A phenylalanine in a surface loop marks one end of the binding site on this Tubby C 2 family protein from Eubacteriales. Beyond it, the site continues across strands and loops rich in charged side chains.

The target sequence is: MKYYMKSKLFKIKEDFWIQNEENEEVFFVDNKLFAVGLQFDLIKDEKTLYSVKETVISLLAKYQVKEGNEVVAEVNKKPSFMRDSIKIESKYGDLNVTGDIIDHNYEIYKGSEKIARIHKEVFTFTDSYNVETDFEDEAFVLTLAVIVDDIIDKQRSK

The starting design, a helical minibinder of 82 residues, is: QEIVERMIERAERLAGLTERLYRRHGGDLDEIDRFRARLRRIEEEYRRARTPAEIARVIALLVALIDDIRRARRDFQALIDQ

Co-folded model of the target and the binder:
């Protein structure tokens, strides 16, 4: 499946829809408006599937992903110049983000299995990018993509 | 102000999402009506607001309403997931 999303996290943390290839609104991202760090719910069919909260304690970004009250993943950002600068520990095992992350051109791996490919749409005037995934848990992949977008936005703001 | 109008639209969207969840699973629709009544009163305050302090109060009321809707939604979903 291919999904499209816009990134506007800099100015006001807006809620937005994630659309499929047929421009149908499938997933809703309910961003918390005045949170200190990133905080959002991913919603489909009126139900919250995942909740994310960033812990703003140190120089390095740290995010928790919850399913209900259970932490099911943690995302940690290391300095950008290091290989594997984004570490993901999850209910699906450790995941790796590889590629040109700052330019929205990256892949997510579970071991040797590519579970997602993200790339920027080059033929539009909107700041949108594609998330392609065959992973069974598409909502989880999209949740990770929103987190990585926040990481990119913070790096570009520095 | 544009940020107030965006927050009103957000409150409306969240109330709508929460209403649909309640209708699907038998939630208390009177609670949704109360959220919408609060929003209408805040919109009336916004219409009369002239000073920065009055605008700040409107924003604070919108933040509280949005948080209350989120809390109600979360609590109801936890109940139906049992």
């Amino acid at each position: 499946m291919k999904y499209y999303m816009k990134s506007k996290l800099f100015k006001i943390k807006e809620d937005f829809w994630i659309q499929n290839e047929e421009n149908e609104e499938v997933f809703f991202v309910d961003n918390k408006l005045f949170a200190v760090g990133l905080q959002f719910d991913l919603i489909k069919d009126e139900k919250t599937l995942y909740s994310v909260k960033e812990t703003v304690i140190s120089l390095l970004a740290k995010y928790q992903v919850k399913e209900g009250n259970e932490v099911v993943a943690e995302v940690n950002k290391k300095p950008s110049f290091m290989r594997d600068s984004i570490k993901i520990e999850s209910k699906y095992g450790d995941l790796n983000v590889t590629g040109d992350i700052i330019d929205h051109n990256y892949e997510i791996y579970k071991g040797s299995e590519k579970i997602a490919r993200i790339h920027k749409e080059v033929f539009t005037f909107t700041d949108s990018y594609n998330v392609e995934t065959d992973f069974e848990d598409e909502a989880f992949v999209l949740t990770l993509a929103v987190i990585v977008d926040d990481i990119i936005d913070k790096q570009r703001s520095k | 102000q544009e940020i107030v109008e965006r927050m009103i639209e957000r409150a409306e969207r969240l109330a709508g999402l929460t209403e649909r969840l309640y209708r699907r699973h038998g939630g208390d629709l009177d609670e949704i009506d109360r959220f919408r009544a609060r929003l209408r009163r805040i919109e009336e305050e916004y219409r009369r607001a002239r000073t920065p302090a009055e605008i700040a109060r409107v924003i604070a009321l919108l933040v509280a309403l949005i948080d209350d809707i989120r809390r109600a939604r979360r609590d109801f979903q936890a109940l139906i997931d049992q």

All structures and binding effects described here are computed by a structure prediction model, and none is measured in the laboratory.

The binder faces the target with helices 1 and 3. Its Met7 and Val63 lie against that phenylalanine, Phe34, while several of its arginines pair with target Glu14, Asp15, Asp30 and Glu46. Each round introduces substitutions into the parent sequence, meaning the best design so far, and is judged against it.

Round 1 introduces p.Ile3Leu/p.Arg6Val/p.Arg73Gly, which here sharply lowers predicted binding. In the parent sequence, Ile3 rests on target Ile12, Arg6 pairs with target Glu14, and Arg73 lies on target Ile43 while hydrogen bonding to the Glu46 backbone. The variant cannot be placed reliably. Losing two arginines is a plausible cause, and glycine may also loosen helix 3.

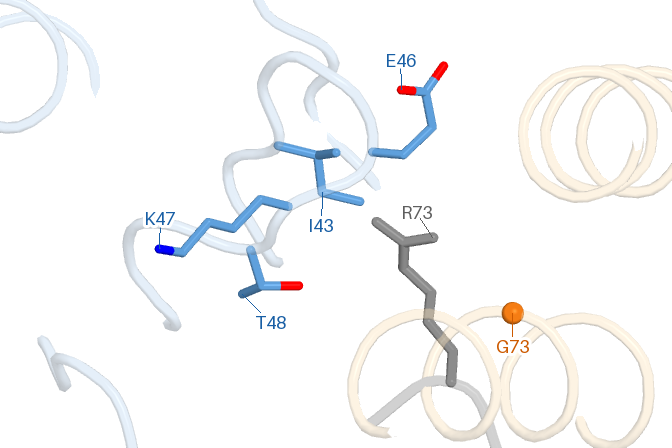
The p.Arg73Gly site, with the old residue in gray, the new in orange, and target Ile43, Glu46, Lys47 and Thr48 in blue. These views use one predicted model apiece and draw its polar contacts as dashes; a bond that most other predictions lack is treated as absent in the text.

In round 2, the predicted affinity of the p.Ile3Leu/p.Arg74Leu variant increases. Binder position 3 leaves target Ile12 and grazes Phe34. On helix 3, Leu74 settles against target Thr48, whereas the arginine had no lasting partner. Binder Arg73 gains a salt bridge to target Asp41 and a hydrogen bond to Thr48, and binder Leu21 reaches target Lys47. A closer fit at this end may explain the gain, although neither substitution is isolated. The variant becomes the parent sequence.

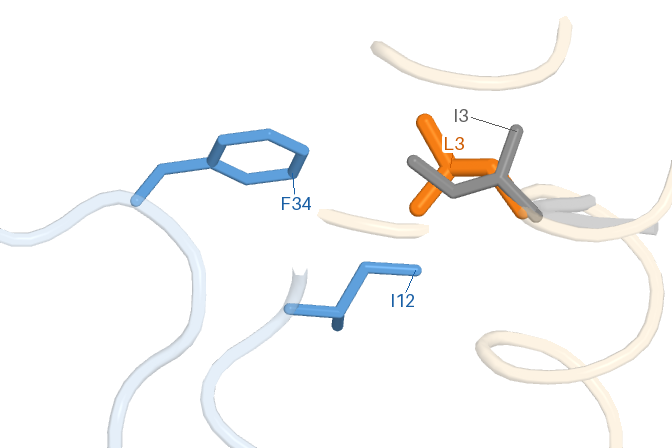
The p.Ile3Leu substitution beside target Ile12 and Phe34.

Round 3 tests p.Arg10Phe/p.Ile59Val/p.Ile80Val, by the model's reckoning a far weaker binder than the parent sequence. Binder Arg10 had hydrogen bonded to the backbone of target Lys13 and Asn31, which a phenyl ring cannot do. The valines shorten side chains that touched target Phe34 and Lys47. No dependable complex emerges to distinguish these possible costs.

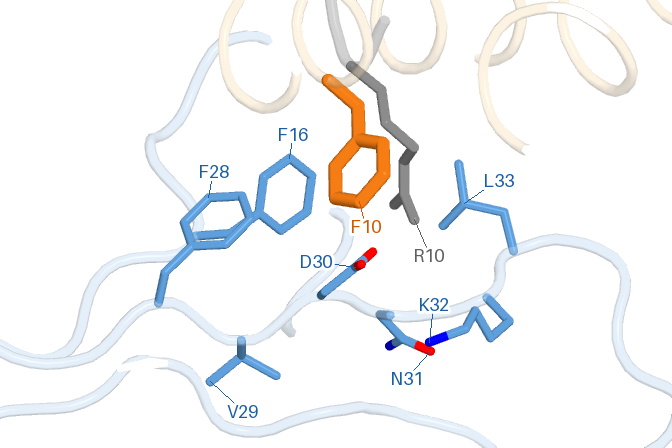
The p.Arg10Phe substitution with target Phe16 and the stretch from Phe28 to Leu33.

Round 4 scores p.Arg10Lys/p.Arg73Tyr, and the computed verdict is a large loss. The binding geometry becomes uncertain. Lysine keeps the charge at binder position 10 but offers fewer hydrogen bonding groups, while tyrosine cannot reproduce the salt bridge from binder Arg73 to target Asp41. The latter is the more drastic chemical change, though this round alone cannot assign responsibility.

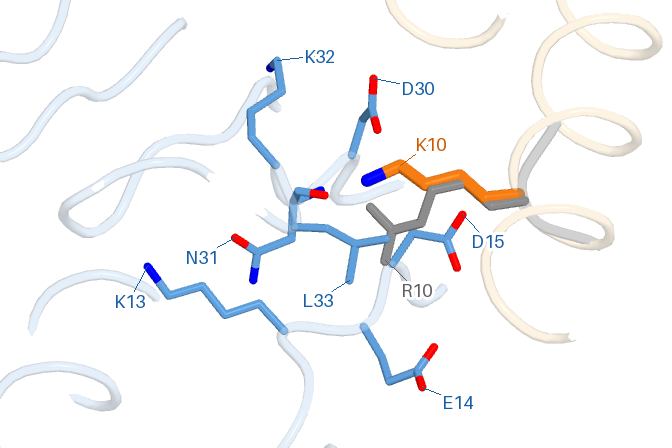
The p.Arg10Lys substitution, overlaid on the earlier design's pose, near target Lys13, Asp15, Asp30 and Asn31.

In round 5, p.Arg20Leu/p.Arg70Glu/p.Ile80Leu greatly lowers modelled binding. The substitutions remove the binder arginines that paired with target Glu46 and Asp30, and reshape the side chain beside target Lys47. Glutamate at position 70 would probably repel the aspartate, but the model offers no trustworthy arrangement in which to check this.

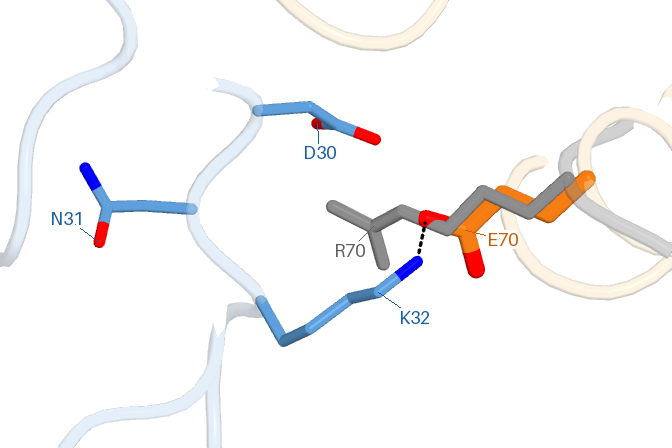
The p.Arg70Glu substitution with target Asp30, Asn31 and Lys32.

The expected affinity of the round 6 variant, p.Met7Trp/p.Val63Leu, decreases steeply. Binder Trp7 still meets target Leu33 and Phe34, binder Leu63 still meets Phe34, and binder Arg10 even gains a salt bridge to target Asp30. The contacts therefore do not explain the loss. One possibility is that larger side chains fit poorly around this loop.

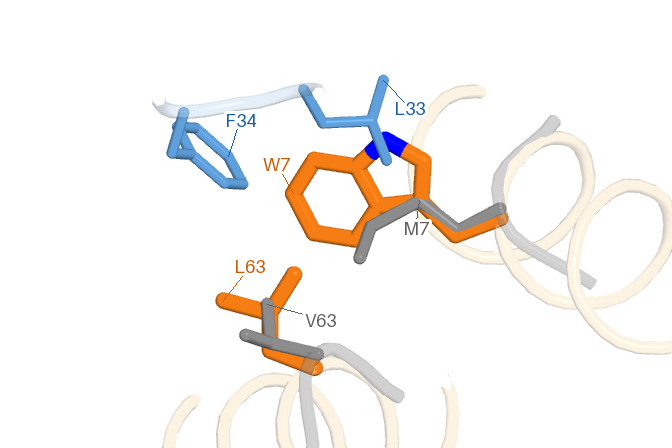
The p.Met7Trp/p.Val63Leu substitutions around target Leu33 and Phe34.

For round 7, the model rates p.Arg10Lys/p.Ile32Val/p.Leu74Glu a weaker binder than the parent sequence. Binder Lys10 gives up the backbone bond to target Lys13, keeps that to Asn31, and forms salt bridges with Asp15 and Asp30. Binder position 32, on helix 2, has no stable target contact in either form. Glu74 trades the leucine's contact with target Thr48 for a negative charge near target Asp41, making repulsion a likely contributor.

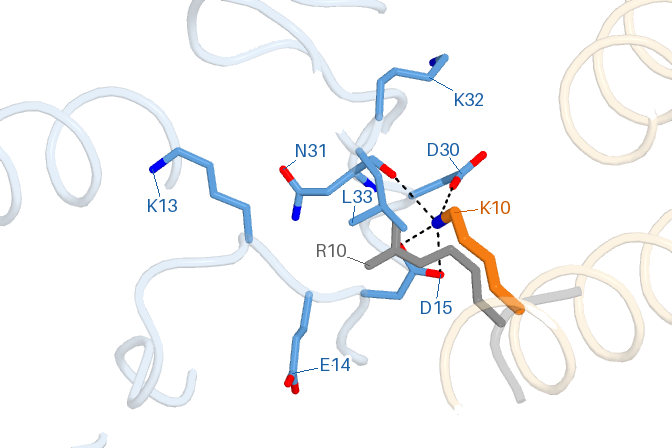
The p.Arg10Lys substitution among target Lys13, Asp15, Asp30, Asn31 and Leu33.

Round 8 scores p.Glu5Arg/p.Arg10Lys, and the predicted verdict is a gain. Binder Lys10 again bridges target Asp15 and Asp30. Binder Arg13 now leans on target Phe28, while binder Arg70 parts from target Lys32. Position 5 makes no persistent contact before or after, so any contribution may come through overall charge or helix stability. Both substitutions enter the parent sequence. Since Lys10 is evidently acceptable, suspicion in rounds 4 and 7 shifts to its companions.

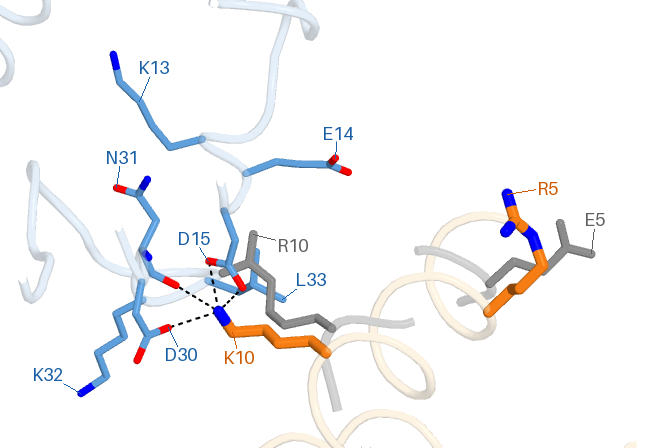
The p.Glu5Arg/p.Arg10Lys substitutions, with target Lys13 to Asp15 and Asp30 to Leu33.

In round 9, p.Ile59Gln/p.Arg70Lys keeps predicted binding roughly steady. Binder position 59 loses touch with target Phe34. The charge at position 70 switches from target Asp30 to Asp41, and binder Arg73 loses its own bridge to Asp41. The isoleucine contact thus appears dispensable, and a positive side chain at 70 seems able to use either aspartate. The parent sequence is retained.

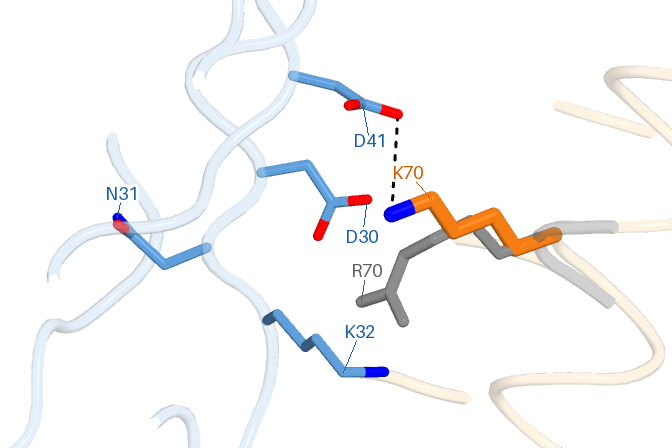
The p.Arg70Lys substitution with target Asp30, Asn31, Lys32 and Asp41.

With p.Arg24Ala/p.Val63Ile in round 10, computed affinity decreases greatly. Alanine gives up both the salt bridge from binder Arg24 to target Glu46 and its hydrogen bond to the Asp45 backbone. Binder Ile63 stays on target Phe34, but binder Ile59 no longer reaches that ring. The loss could reflect the missing polar anchor, crowding by the extra carbon at position 63, or both.

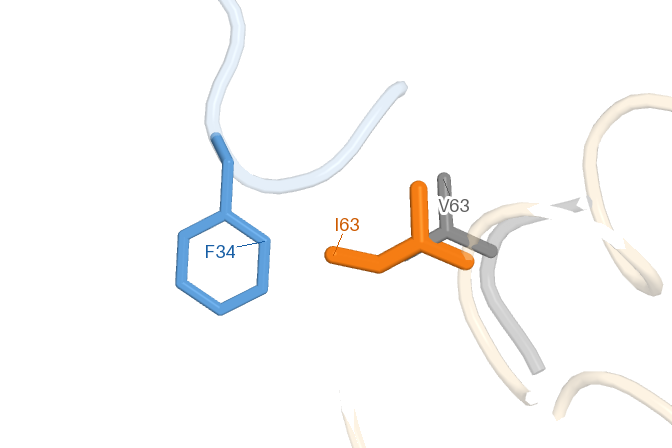
The p.Val63Ile substitution next to target Phe34.

Round 11 brings p.Met7Val/p.His25Tyr, by the model's reckoning a much weaker binder than the parent sequence. Binder Val7 touches target Leu33 but misses Phe34. Binder Tyr25 lies against target Lys47, which histidine only brushed, yet binder Leu3, Leu17 and Leu21 lose contact with target Phe34, Glu46 and Lys47, respectively. Helix 1 may sit differently, owing to the short, branched valine or the larger ring.

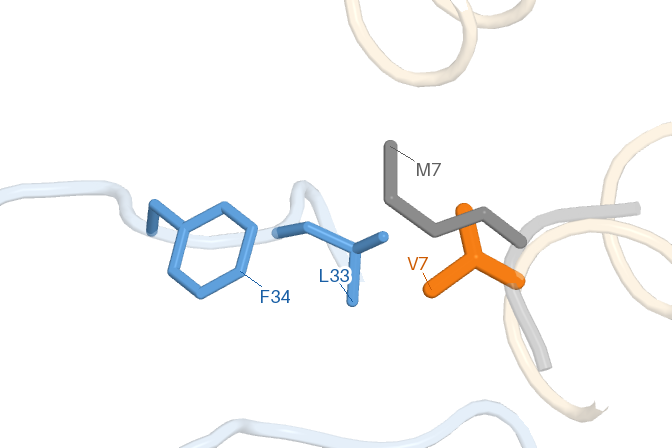
The p.Met7Val substitution beside target Leu33 and Phe34.

Round 12 scores p.Leu14Tyr/p.Arg24Ala/p.Arg70Leu, and the modelled verdict is a heavy loss. No convincing bound structure is obtained. The variant lacks the arginines that paired with target Glu46 and Asp30, and carries a bulky ring where binder Leu14 only skimmed Asp30. Depriving acidic groups of their partners while surrounding one with uncharged bulk is probably costly.

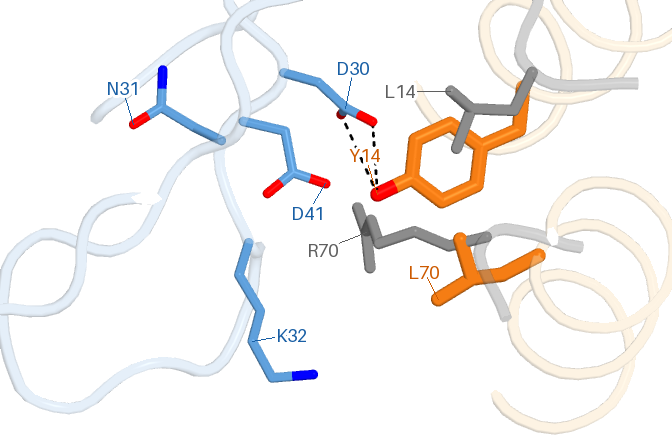
The p.Leu14Tyr/p.Arg70Leu substitutions with target Asp30, Asn31, Lys32 and Asp41.

In round 13, p.Arg6Glu/p.Arg24Lys leaves expected binding about level. Binder Glu6 abandons the salt bridge to target Glu14. Binder Lys24 preserves the bridge to target Glu46 without the backbone bond to Asp45. Elsewhere, binder Arg70 moves from target Asp30 to Asp41, and binder Leu17 and Arg73 lift off target Phe28 and Ile43. The result suggests that the Glu14 pairing is optional and that a positive charge suffices at position 24. Neither substitution is carried forward.

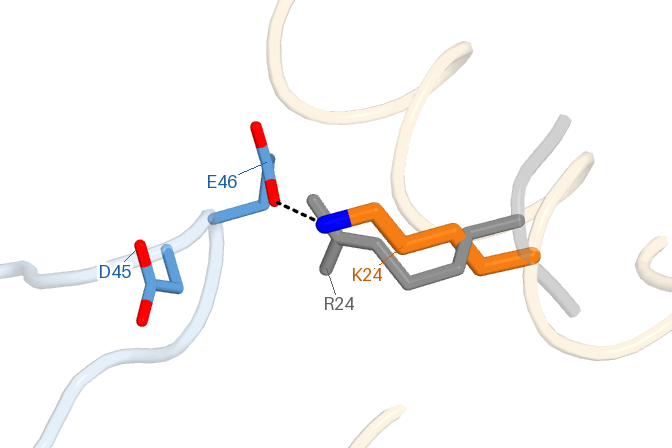
The p.Arg24Lys substitution near target Asp45 and Glu46.

The predicted affinity of p.Leu3Trp/p.Lys10Phe, in round 14, falls sharply. Binder Leu3 had rested on target Phe34, and binder Lys10 had joined target Asp15, Asp30 and the Asn31 backbone. The variant's placement is unresolved. As in round 3, phenylalanine seems ill suited to this polar spot, although the large tryptophan may contribute.

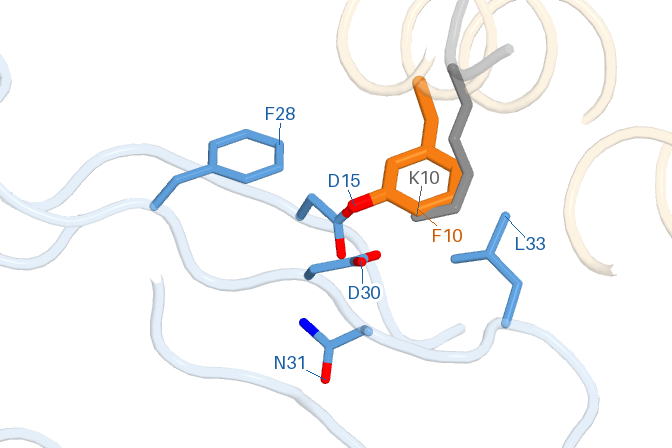
The p.Lys10Phe substitution with target Asp15, Phe28, Asp30, Asn31 and Leu33.

In round 15, the model judges p.Arg13Met/p.Arg70Asp/p.Arg73Trp a far weaker binder than the parent sequence. The three binder arginines had paired with target Asp15, Asp30 and Asp41, respectively. Two become neutral and one negative, and no reliable docking remains. The simplest reading is that the binder no longer complements the acidic surface.

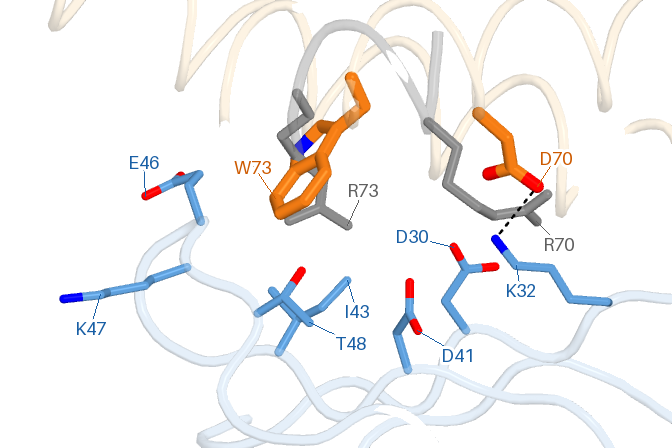
The p.Arg70Asp/p.Arg73Trp substitutions with target residues including Asp30, Asp41, Ile43, Glu46 and Thr48.

Round 16 scores p.Gln1Asn/p.Lys10Arg/p.Leu17Ile, and the computed verdict is a gain. Binder Arg10 exchanges the lysine's salt bridges for a renewed bond to the target Lys13 backbone, keeps the bond to Asn31, and lies along Glu14 and Asp15. Binder Ile17 meets target Phe28 and Glu46 as leucine did, and position 1 stays out of the interface. The contacts do not reveal which substitution helps. All three pass into the parent sequence.

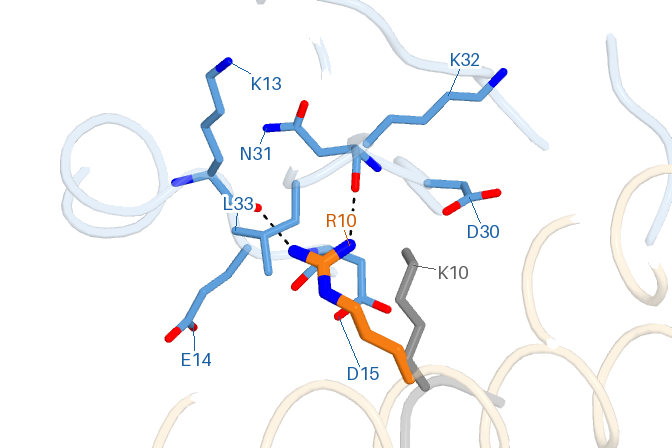
The p.Lys10Arg substitution among target Lys13, Glu14, Asp15, Asp30 and Asn31.

In round 17, p.Arg13Lys/p.Leu21Lys strongly lowers predicted binding. Binder Arg13 had paired with target Asp15, and binder Leu21 had nestled against target Glu46 and Lys47. The new contacts are too uncertain to read. Lys21 would replace a nonpolar contact with a like charge beside target Lys47, while Lys13 of the binder may reach the aspartate less well.

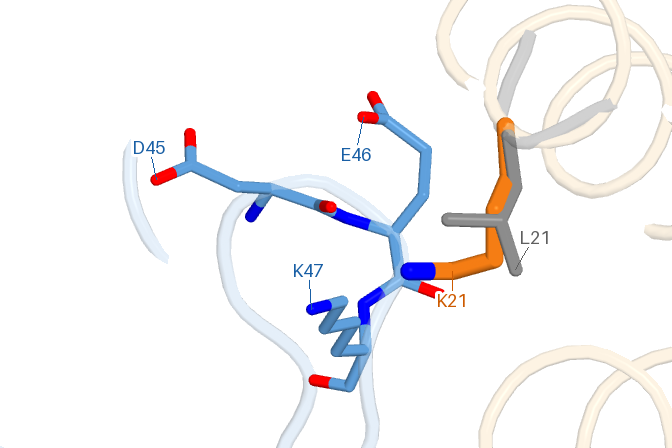
The p.Leu21Lys substitution, overlaid on the earlier design's pose, with target Asp45, Glu46 and Lys47.

In round 18, the modelled affinity of p.Arg10Ile/p.Leu74Asn decreases. Binder Ile10 loses the backbone hydrogen bonds and only grazes target Asp15 and Leu33. Binder Asn74 keeps a faint contact with target Thr48, where leucine had lightly touched both Thr48 and Asp41, and binder Arg73 loses its bridge to Asp41. Weaker polar anchoring on both helices may account for the decline, and the parent sequence stands.

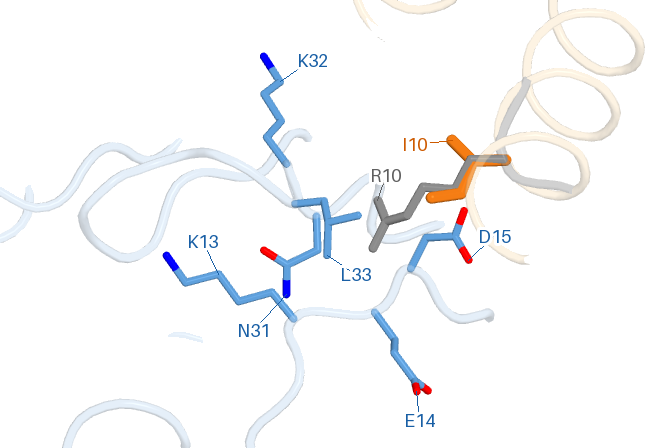
The p.Arg10Ile substitution with target Lys13, Glu14, Asp15, Asn31 and Leu33.

The best design overall is the round 16 variant, which differs from the start by p.Gln1Asn/p.Ile3Leu/p.Glu5Arg/p.Leu17Ile/p.Arg74Leu. It is predicted to bind far better than the starting design, and its interface is modelled with confidence.

Its sequence is: NELVRRMIERAERLAGITERLYRRHGGDLDEIDRFRARLRRIEEEYRRARTPAEIARVIALLVALIDDIRRARLDFQALIDQ

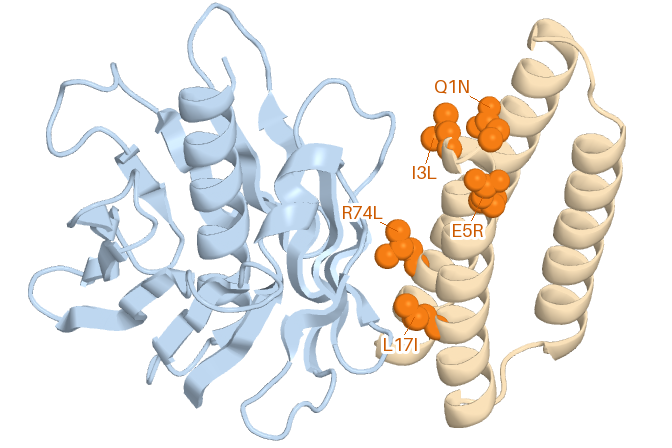
The whole final complex, with the target in pale blue, the binder in pale orange, and side chains that differ from the start as orange spheres.

The predictions favor a binder that meets this target's acidic residues with long, positive side chains. At binder position 10, arginine bonds to the backbone of two target loops, while lysine bridges target Asp15 and Asp30, and each appears in an improved variant. Binder Arg13 serves target Asp15, binder Arg20 and Arg24 serve Glu46, and binder Arg70 serves Asp30, with lysine apparently acceptable at 24 and 70. Binder Arg73 ties together target Asp41, Ile43, Glu46 and Thr48, and every variant replacing it fares far worse. Binder Gln77 and Asp81 extend the interface to target Thr48 and Lys47 but remain untested.

Around these charges, the predictions favor nonpolar side chains of moderate size: binder Leu3, Met7 and Val63 around target Phe34, isoleucine or leucine at 17 over target Phe28, Leu21 against target Glu46 and Lys47, and Leu74 near target Thr48. Binder positions 6 and 59 appear more forgiving. Because substitutions come in groups, each preference is an inference. On that evidence, the predictions argue against resizing binder residues 7 and 63, placing a hydrophobic residue at 10, putting lysine at 21, removing the positive charge at 24, 70 or 73, and introducing an acidic side chain at 70 or 74.